Scientist: How does a nanobody grip helices whose hydrophobic side chains lie among lysines and acidic residues, where covering a greasy patch can also bury a charge?

The target is a bacterial HEPN domain protein: MQMHDAWLKKAHSDLLIAKKLFDLNELDLFDGAAYHTQQCAEKAFKSYLAYKKQNIEKTHNLVLLVKLCSQYDAEFESLLNISAILNPYSIKFRYPDDVMVPEKSDLKEAIDSAEVIFKFIKKKISEFNTGQGSIFRKL

The starting nanobody is: EVQLVESGGGLVQAGESLRLSCAASGSISIIYEMGWYRQPPGKQREGVAAIDIGGSKEYAESVKGRFAISKANAKNTVYLQMNSLRPEDTAVYYCKVERGSRDYWGQGTQVTVSS

Backbone model:
């Protein structure tokens, strides 16, 4: 397994965890679910940087990571705003006195944002290897 | 949820142009991909063009060089510029939006190209 595939597989796991926690609809789980949305995006960006054979920055900053990816493909700039939405979820919910539990609508937006980032990056890696476009897929 | 409103279809002569629009509303903050599909008379629905969140575009071979997809992000609107129309382009044209893991479809707009 190539290093970028390992990162992307871990990113997918985080997305699935976030979705499962969301489906349980337990308020006590929402900050954990939000954390996993940020982790999905972080690992997806790191997957792309590994795919480009670059050193992986030791950071949780999604805005920095999207800017690094943009150096290789300007289309990544389109992910800047949704990356900024996810950025606050990296650490803040780890400490008891720092509790800002996201509302259900905020968590749904976070999950959708993480999924968009994951799909975009997966397509970029797969598009180089396969060349297959979305309109040819079965409806 | 997402609501889609298509417009711009009609009856034209071969060689003429039409511009289709599809405006997305509702819960639209994170749209991965927008596109156009068509269903010719008596045939199955087929893909025509798509544009993703990053601006990457894709076209069916039969329309390359004649059709151009674009979007206005501020309006959450996708357009299909259809030039050099042919009778075989006659179809109901559908807008599709992919948000998260769900696809949303418009009601369709008729395009009829007479010879």

Colleague: Every structure and binding outcome here is computed rather than measured. Numbering is sequential along each chain, without an antibody scheme. Each candidate makes substitutions in the reference, the best binder so far.

Scientist: Binder Gly54, in CDR2, grazes target Glu75, Ser78 and Phe120. Briefly, what does Gly54→Arg do to binding?

Colleague: It greatly impairs predicted binding, leaving no reliable pose. There may be too little room for arginine.

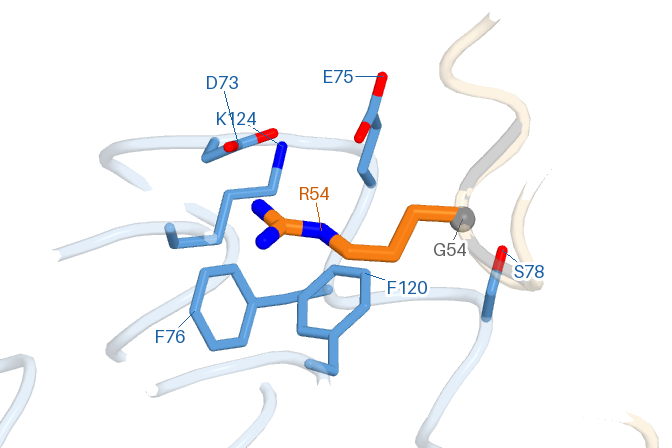
Gly54→Arg overlaid on the reference pose, with the old residue gray, the new orange, and target residues, including Glu75, Ser78 and Phe120, blue. These views use one predicted model apiece and draw its polar contacts as dashes; only those that persist from model to model count as bonds in the text.

Scientist: Could Gly54→Tyr, at the same spot, weaken the interaction?

Colleague: Yes, it likely weakens it severely, and placement is uncertain. Since charged and aromatic replacements both suffer, size or glycine's backbone freedom probably matters.

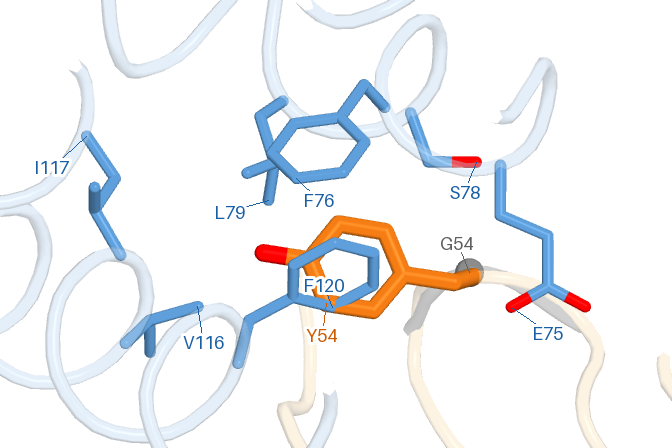
Gly54→Tyr overlaid on the reference pose, near target Glu75, Leu79 and Phe120.

Scientist: CDR2's Glu58 hydrogen-bonds to Gly133 and Ser134 in a target loop and rests against its Ile135 and Phe136. Which way does Glu58→Met shift affinity?

Colleague: Predicted affinity drops sharply. No dependable pose emerges, perhaps because methionine cannot replace the carboxylate's hydrogen bonds.

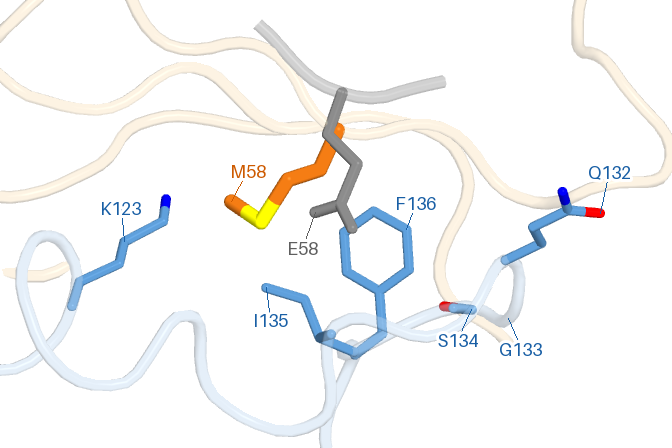
Glu58→Met with target Gly133, Ser134 and Ile135.

Scientist: Does Glu58→Phe, facing that same loop, outperform the reference?

Colleague: No, it is predicted to fall far short, with no settled pose. Extra hydrophobic surface apparently cannot replace the polar contacts.

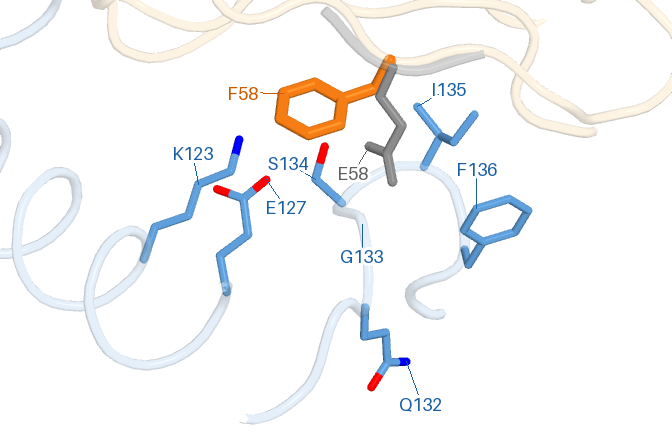
Glu58→Phe overlaid on the reference pose, near target Ser134, Ile135 and Phe136.

Scientist: And binding with Glu58→Trp?

Colleague: Greatly impaired in the prediction, again with unreliable placement. All three replacements remove the carboxylate, suggesting that this group matters.

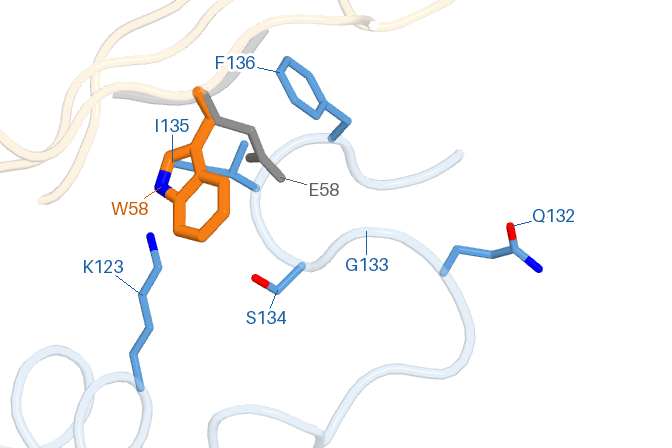
Glu58→Trp with target Lys123, Ser134 and Phe136.

Scientist: CDR3's Ser101 brushes target Glu115 and Lys119. Could Ser101→Arg weaken the interaction?

Colleague: Yes, weaker binding is expected, and the pose becomes doubtful. Arginine could pair with the glutamate, but its bulk or the nearby lysine may interfere.

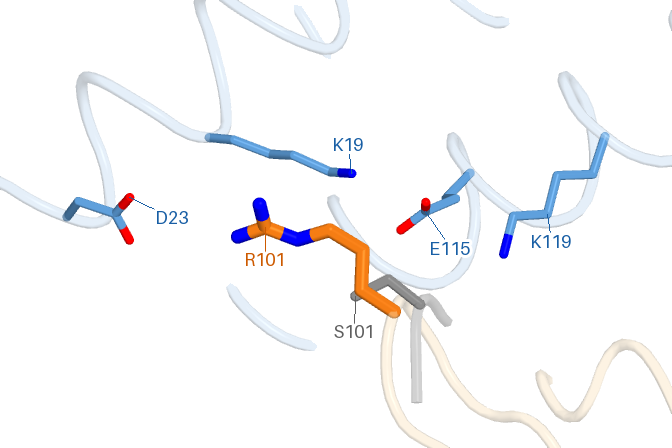
Ser101→Arg with target Lys19, Asp23, Glu115 and Lys119.

Scientist: CDR1's Tyr32 lies against target Val116, Lys119 and Phe120. Predict how Tyr32→Leu shifts affinity.

Colleague: Steeply downward, by prediction, without a trustworthy pose. Leucine probably cannot cover this patch as the broad ring does.

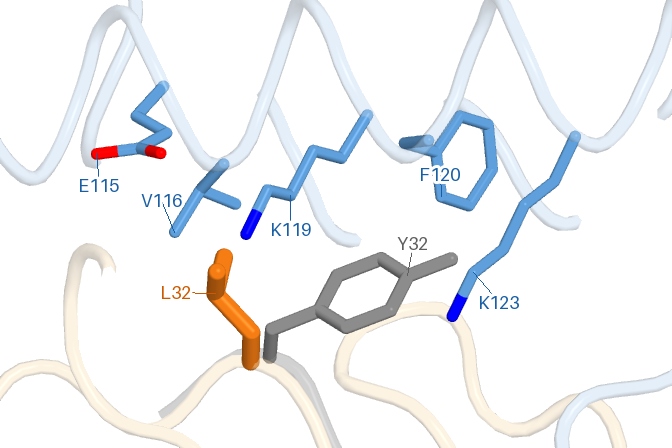
Tyr32→Leu with target Val116, Lys119 and Phe120.

Scientist: CDR1's Ser29 just reaches target Glu109. Does Ser29→Tyr outperform the reference?

Colleague: No, their predicted binding is alike, so serine stays. Tyrosine only skims target Ile82 and Glu109, probably burying little, although binder Tyr37 gains contact with target Ile135.

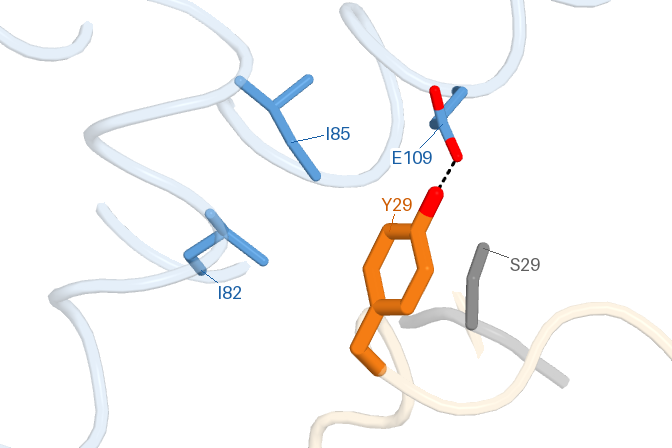
Ser29→Tyr with target Ile82, Ile85 and Glu109.

Scientist: CDR1's Met34 has no consistent target contact. What does Met34→Glu do to binding?

Colleague: It improves predicted binding and becomes the reference. Glutamate has no consistent contact either. Binder Arg99 loses a potentially repulsive approach to target Lys108, but the contacts offer no direct explanation.

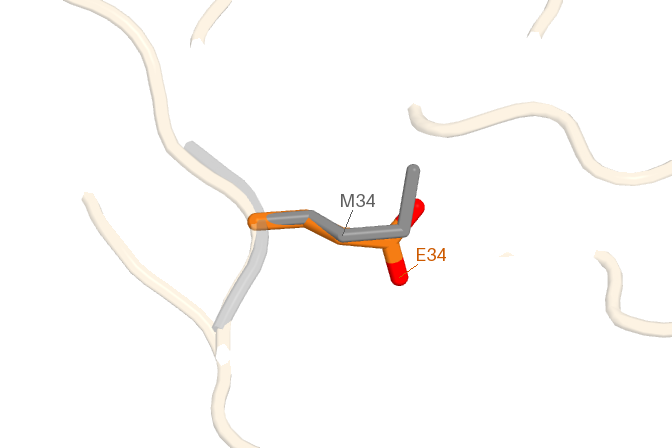
Met34→Glu, with no target residue close enough to draw.

Scientist: In CDR3, Arg99 forms a salt bridge with target Asp112, while Asp103 has no regular partner. Could Arg99→Tyr with Asp103→Trp weaken the interaction?

Colleague: Yes, a large loss is predicted, and the pose is unresolved. Losing the bridge may contribute, but neither substitution is isolated.

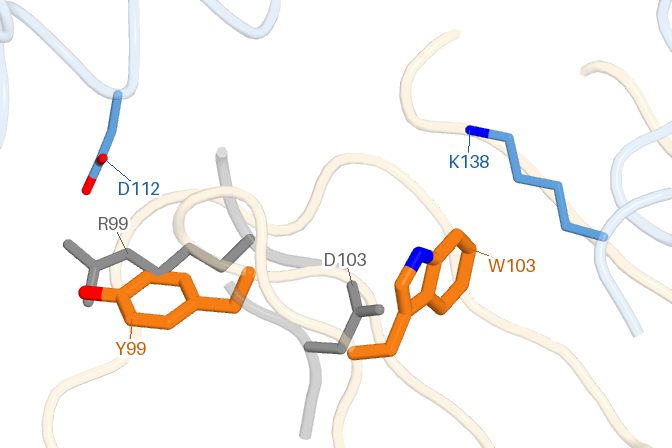
Arg99→Tyr and Asp103→Trp with target Asp112 and Lys138.

Scientist: CDR1's Glu33 now forms a salt bridge with target Lys123 and hydrogen-bonds to target Ser134. Which way does Glu33→Asp move affinity?

Colleague: Far downward in the prediction, with no convincing pose. The charge is retained, so the shorter reach may be responsible.

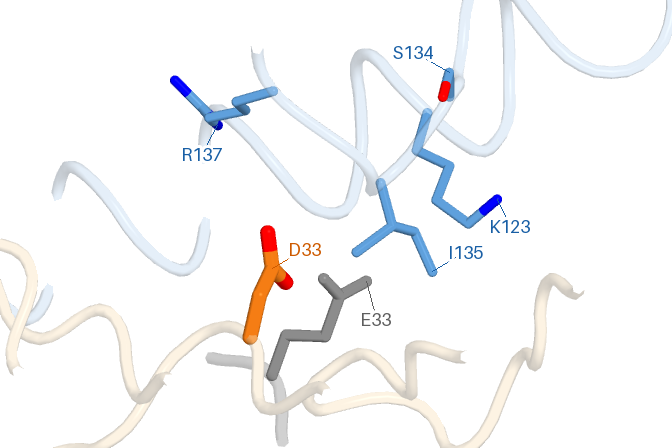
Glu33→Asp with target Lys123 and Ser134.

Scientist: Glu33→Met with Gly54→Arg replaces that bridging glutamate and the glycine beside target Ser78. Does this candidate outperform the reference?

Colleague: No, modelled binding is far worse and placement uncertain. Gly54→Arg is already damaging alone, so methionine's share is unknown.

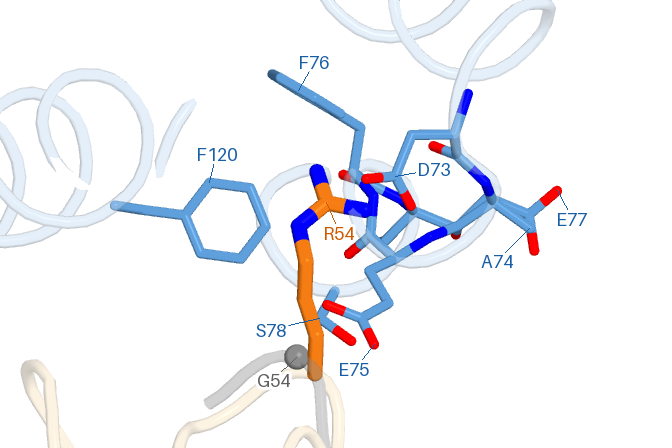
Gly54→Arg in the double variant, overlaid on the reference pose near target Glu75, Ser78 and Phe120.

Scientist: What about binding with Glu33→Tyr alone, at that same salt bridge?

Colleague: It is predicted to suffer badly, with no reliable pose. Alongside the aspartate result, this suggests that both charge and length matter in this reference.

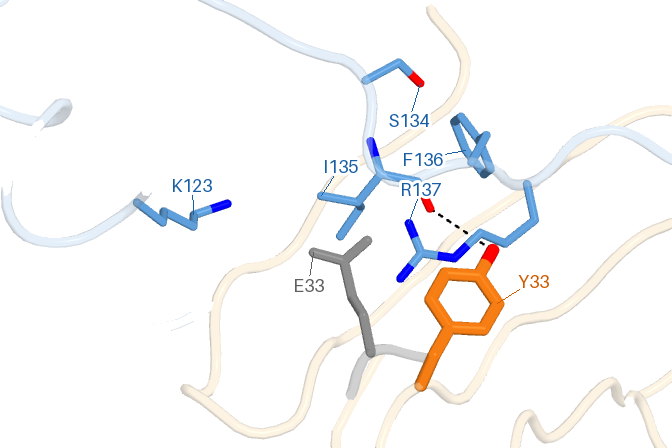
Glu33→Tyr with target Lys123, Ser134 and Arg137.

Scientist: CDR2's Asp52 pairs with target Lys123 but sits near target Glu75. CDR3's Arg102 lies near target Lys108. Could Asp52→Phe with Arg102→Gln weaken the interaction?

Colleague: Unlikely; they are predicted to strengthen it, and both enter the reference. Phe52 rests against target Lys123, and Gln102 grazes target Lys108. Binder Glu58 gains a salt bridge to target Lys123, while binder Ala60 and Ser101 settle against target Phe136 and Glu115, respectively. Hydrogen bonds from binder Glu33 to target Ser134 and from binder Ile53 to target Ser78 disappear. Relief of like-charge repulsion plausibly helps, though neither substitution can take sole credit.

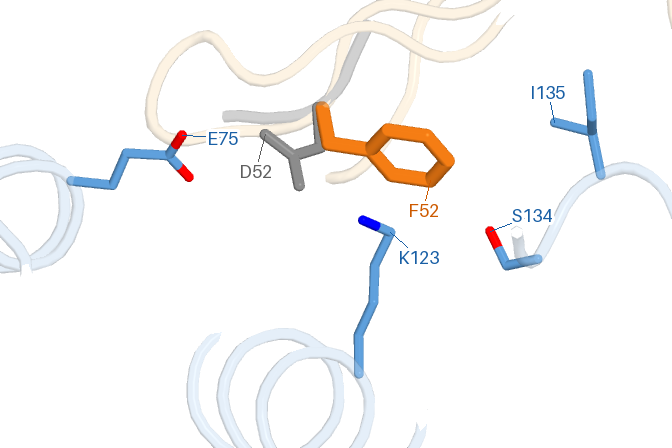
Asp52→Phe with target Glu75, Lys123, Ser134 and Ile135.

Scientist: With binder Ser101 now against target Glu115, which way does Ser101→Tyr shift affinity?

Colleague: Downward, by prediction. Tyrosine meets target Lys19 and Ile111, hydrogen-bonds to target Asp23 and makes a backbone hydrogen bond with target Asp112. However, binder framework residues Arg45 and Trp105 lose contact with target Leu139. As with arginine, bulk here may disturb the wider fit.

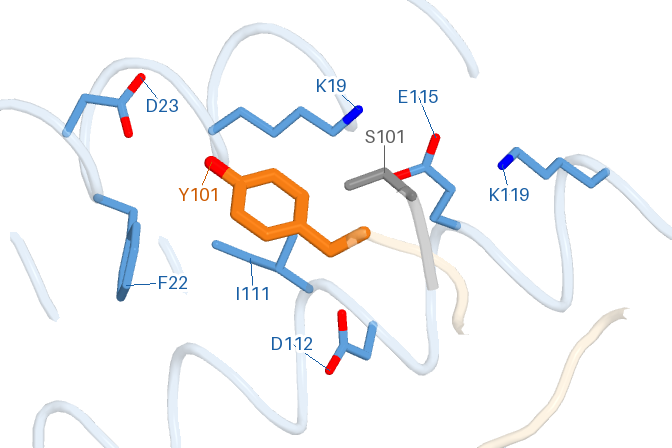
Ser101→Tyr with target Lys19, Asp23, Ile111 and Asp112.

Scientist: CDR1's Ile30 contacts target Glu109, Asp112 and Val116. Does Ile30→Phe outperform the reference?

Colleague: Yes, predicted binding improves, making this the reference. On the target, the ring keeps Glu109 and Asp112, gives up Val116, and reaches Ile82, Ile85 and Ser113. Covering those isoleucines probably buries more hydrophobic surface.

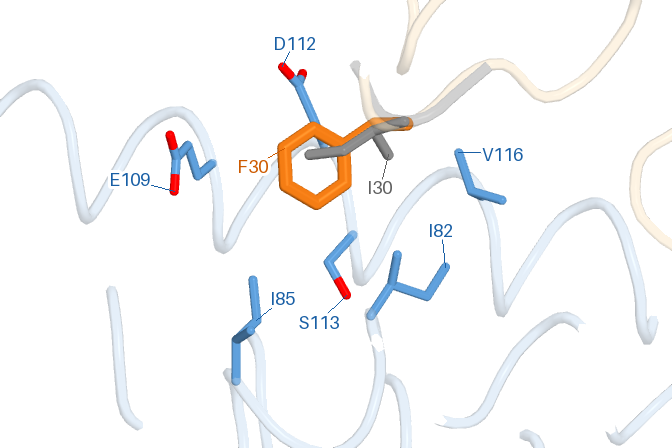
Ile30→Phe with target Ile82, Ile85, Glu109 and Ser113.

Scientist: In CDR3, Glu98 lies against target Lys119 in a salt bridge, and Gly100 makes a backbone hydrogen bond with that lysine. What do Glu98→Asp and Gly100→Phe together do to binding?

Colleague: They greatly impair predicted binding, leaving the pose uncertain. A shorter acid or a crowded loop could each disrupt the hold on that lysine, and their effects cannot be separated.

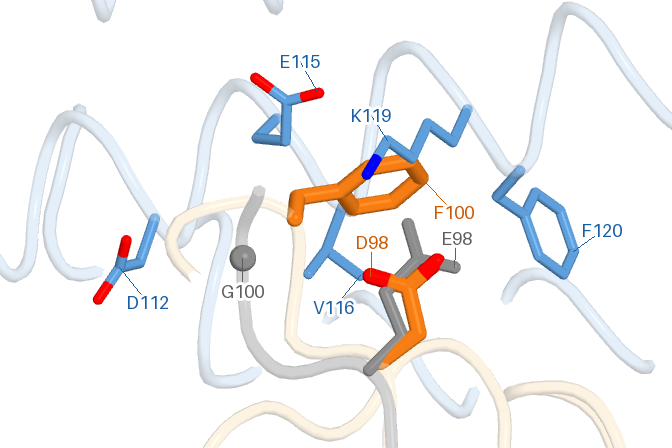
Glu98→Asp and Gly100→Phe overlaid on the reference pose, near target Glu115, Val116 and Lys119.

Scientist: Which design comes out best overall?

Colleague: The one carrying Ile30→Phe, Met34→Glu, Asp52→Phe and Arg102→Gln. It is predicted to bind far better than the start, with a confidently modelled interface.

Its sequence is: EVQLVESGGGLVQAGESLRLSCAASGSISFIYEEGWYRQPPGKQREGVAAIFIGGSKEYAESVKGRFAISKANAKNTVYLQMNSLRPEDTAVYYCKVERGSQDYWGQGTQVTVSS

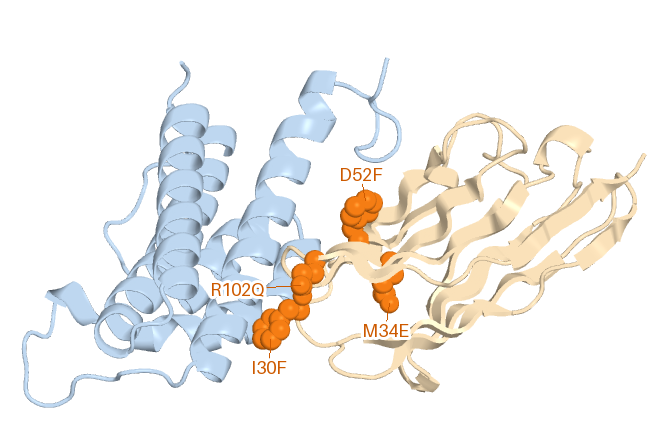
The final complex, with the target pale blue, the binder pale orange and side chains differing from the start as orange spheres.

Scientist: So what does this target want from a binder?

Colleague: The predictions favor hydrophobic cover for its helices: aromatic Phe30 against target Ile82 and Ile85, and Tyr32 and Ile53 over target Val116 and Phe120. Around that patch, they favor glutamates: binder Glu58 engages target Lys123 and the loop around target Ser134, while binder Glu98, helped by the Gly100 backbone, holds target Lys119. They also favor uncharged binder Phe52 and Gln102 as a pair, and Glu34 for unclear reasons.

On the binder, they argue against bulk at Gly54 or Ser101, leucine at position 32 and hydrophobic replacements for Glu58. Glu33 is also best kept, although that evidence predates Phe52 and it is not among the final contacts. Overall, the predictions favor covering the hydrophobic patch and pairing the lysines beside it without crowding the binder's loops.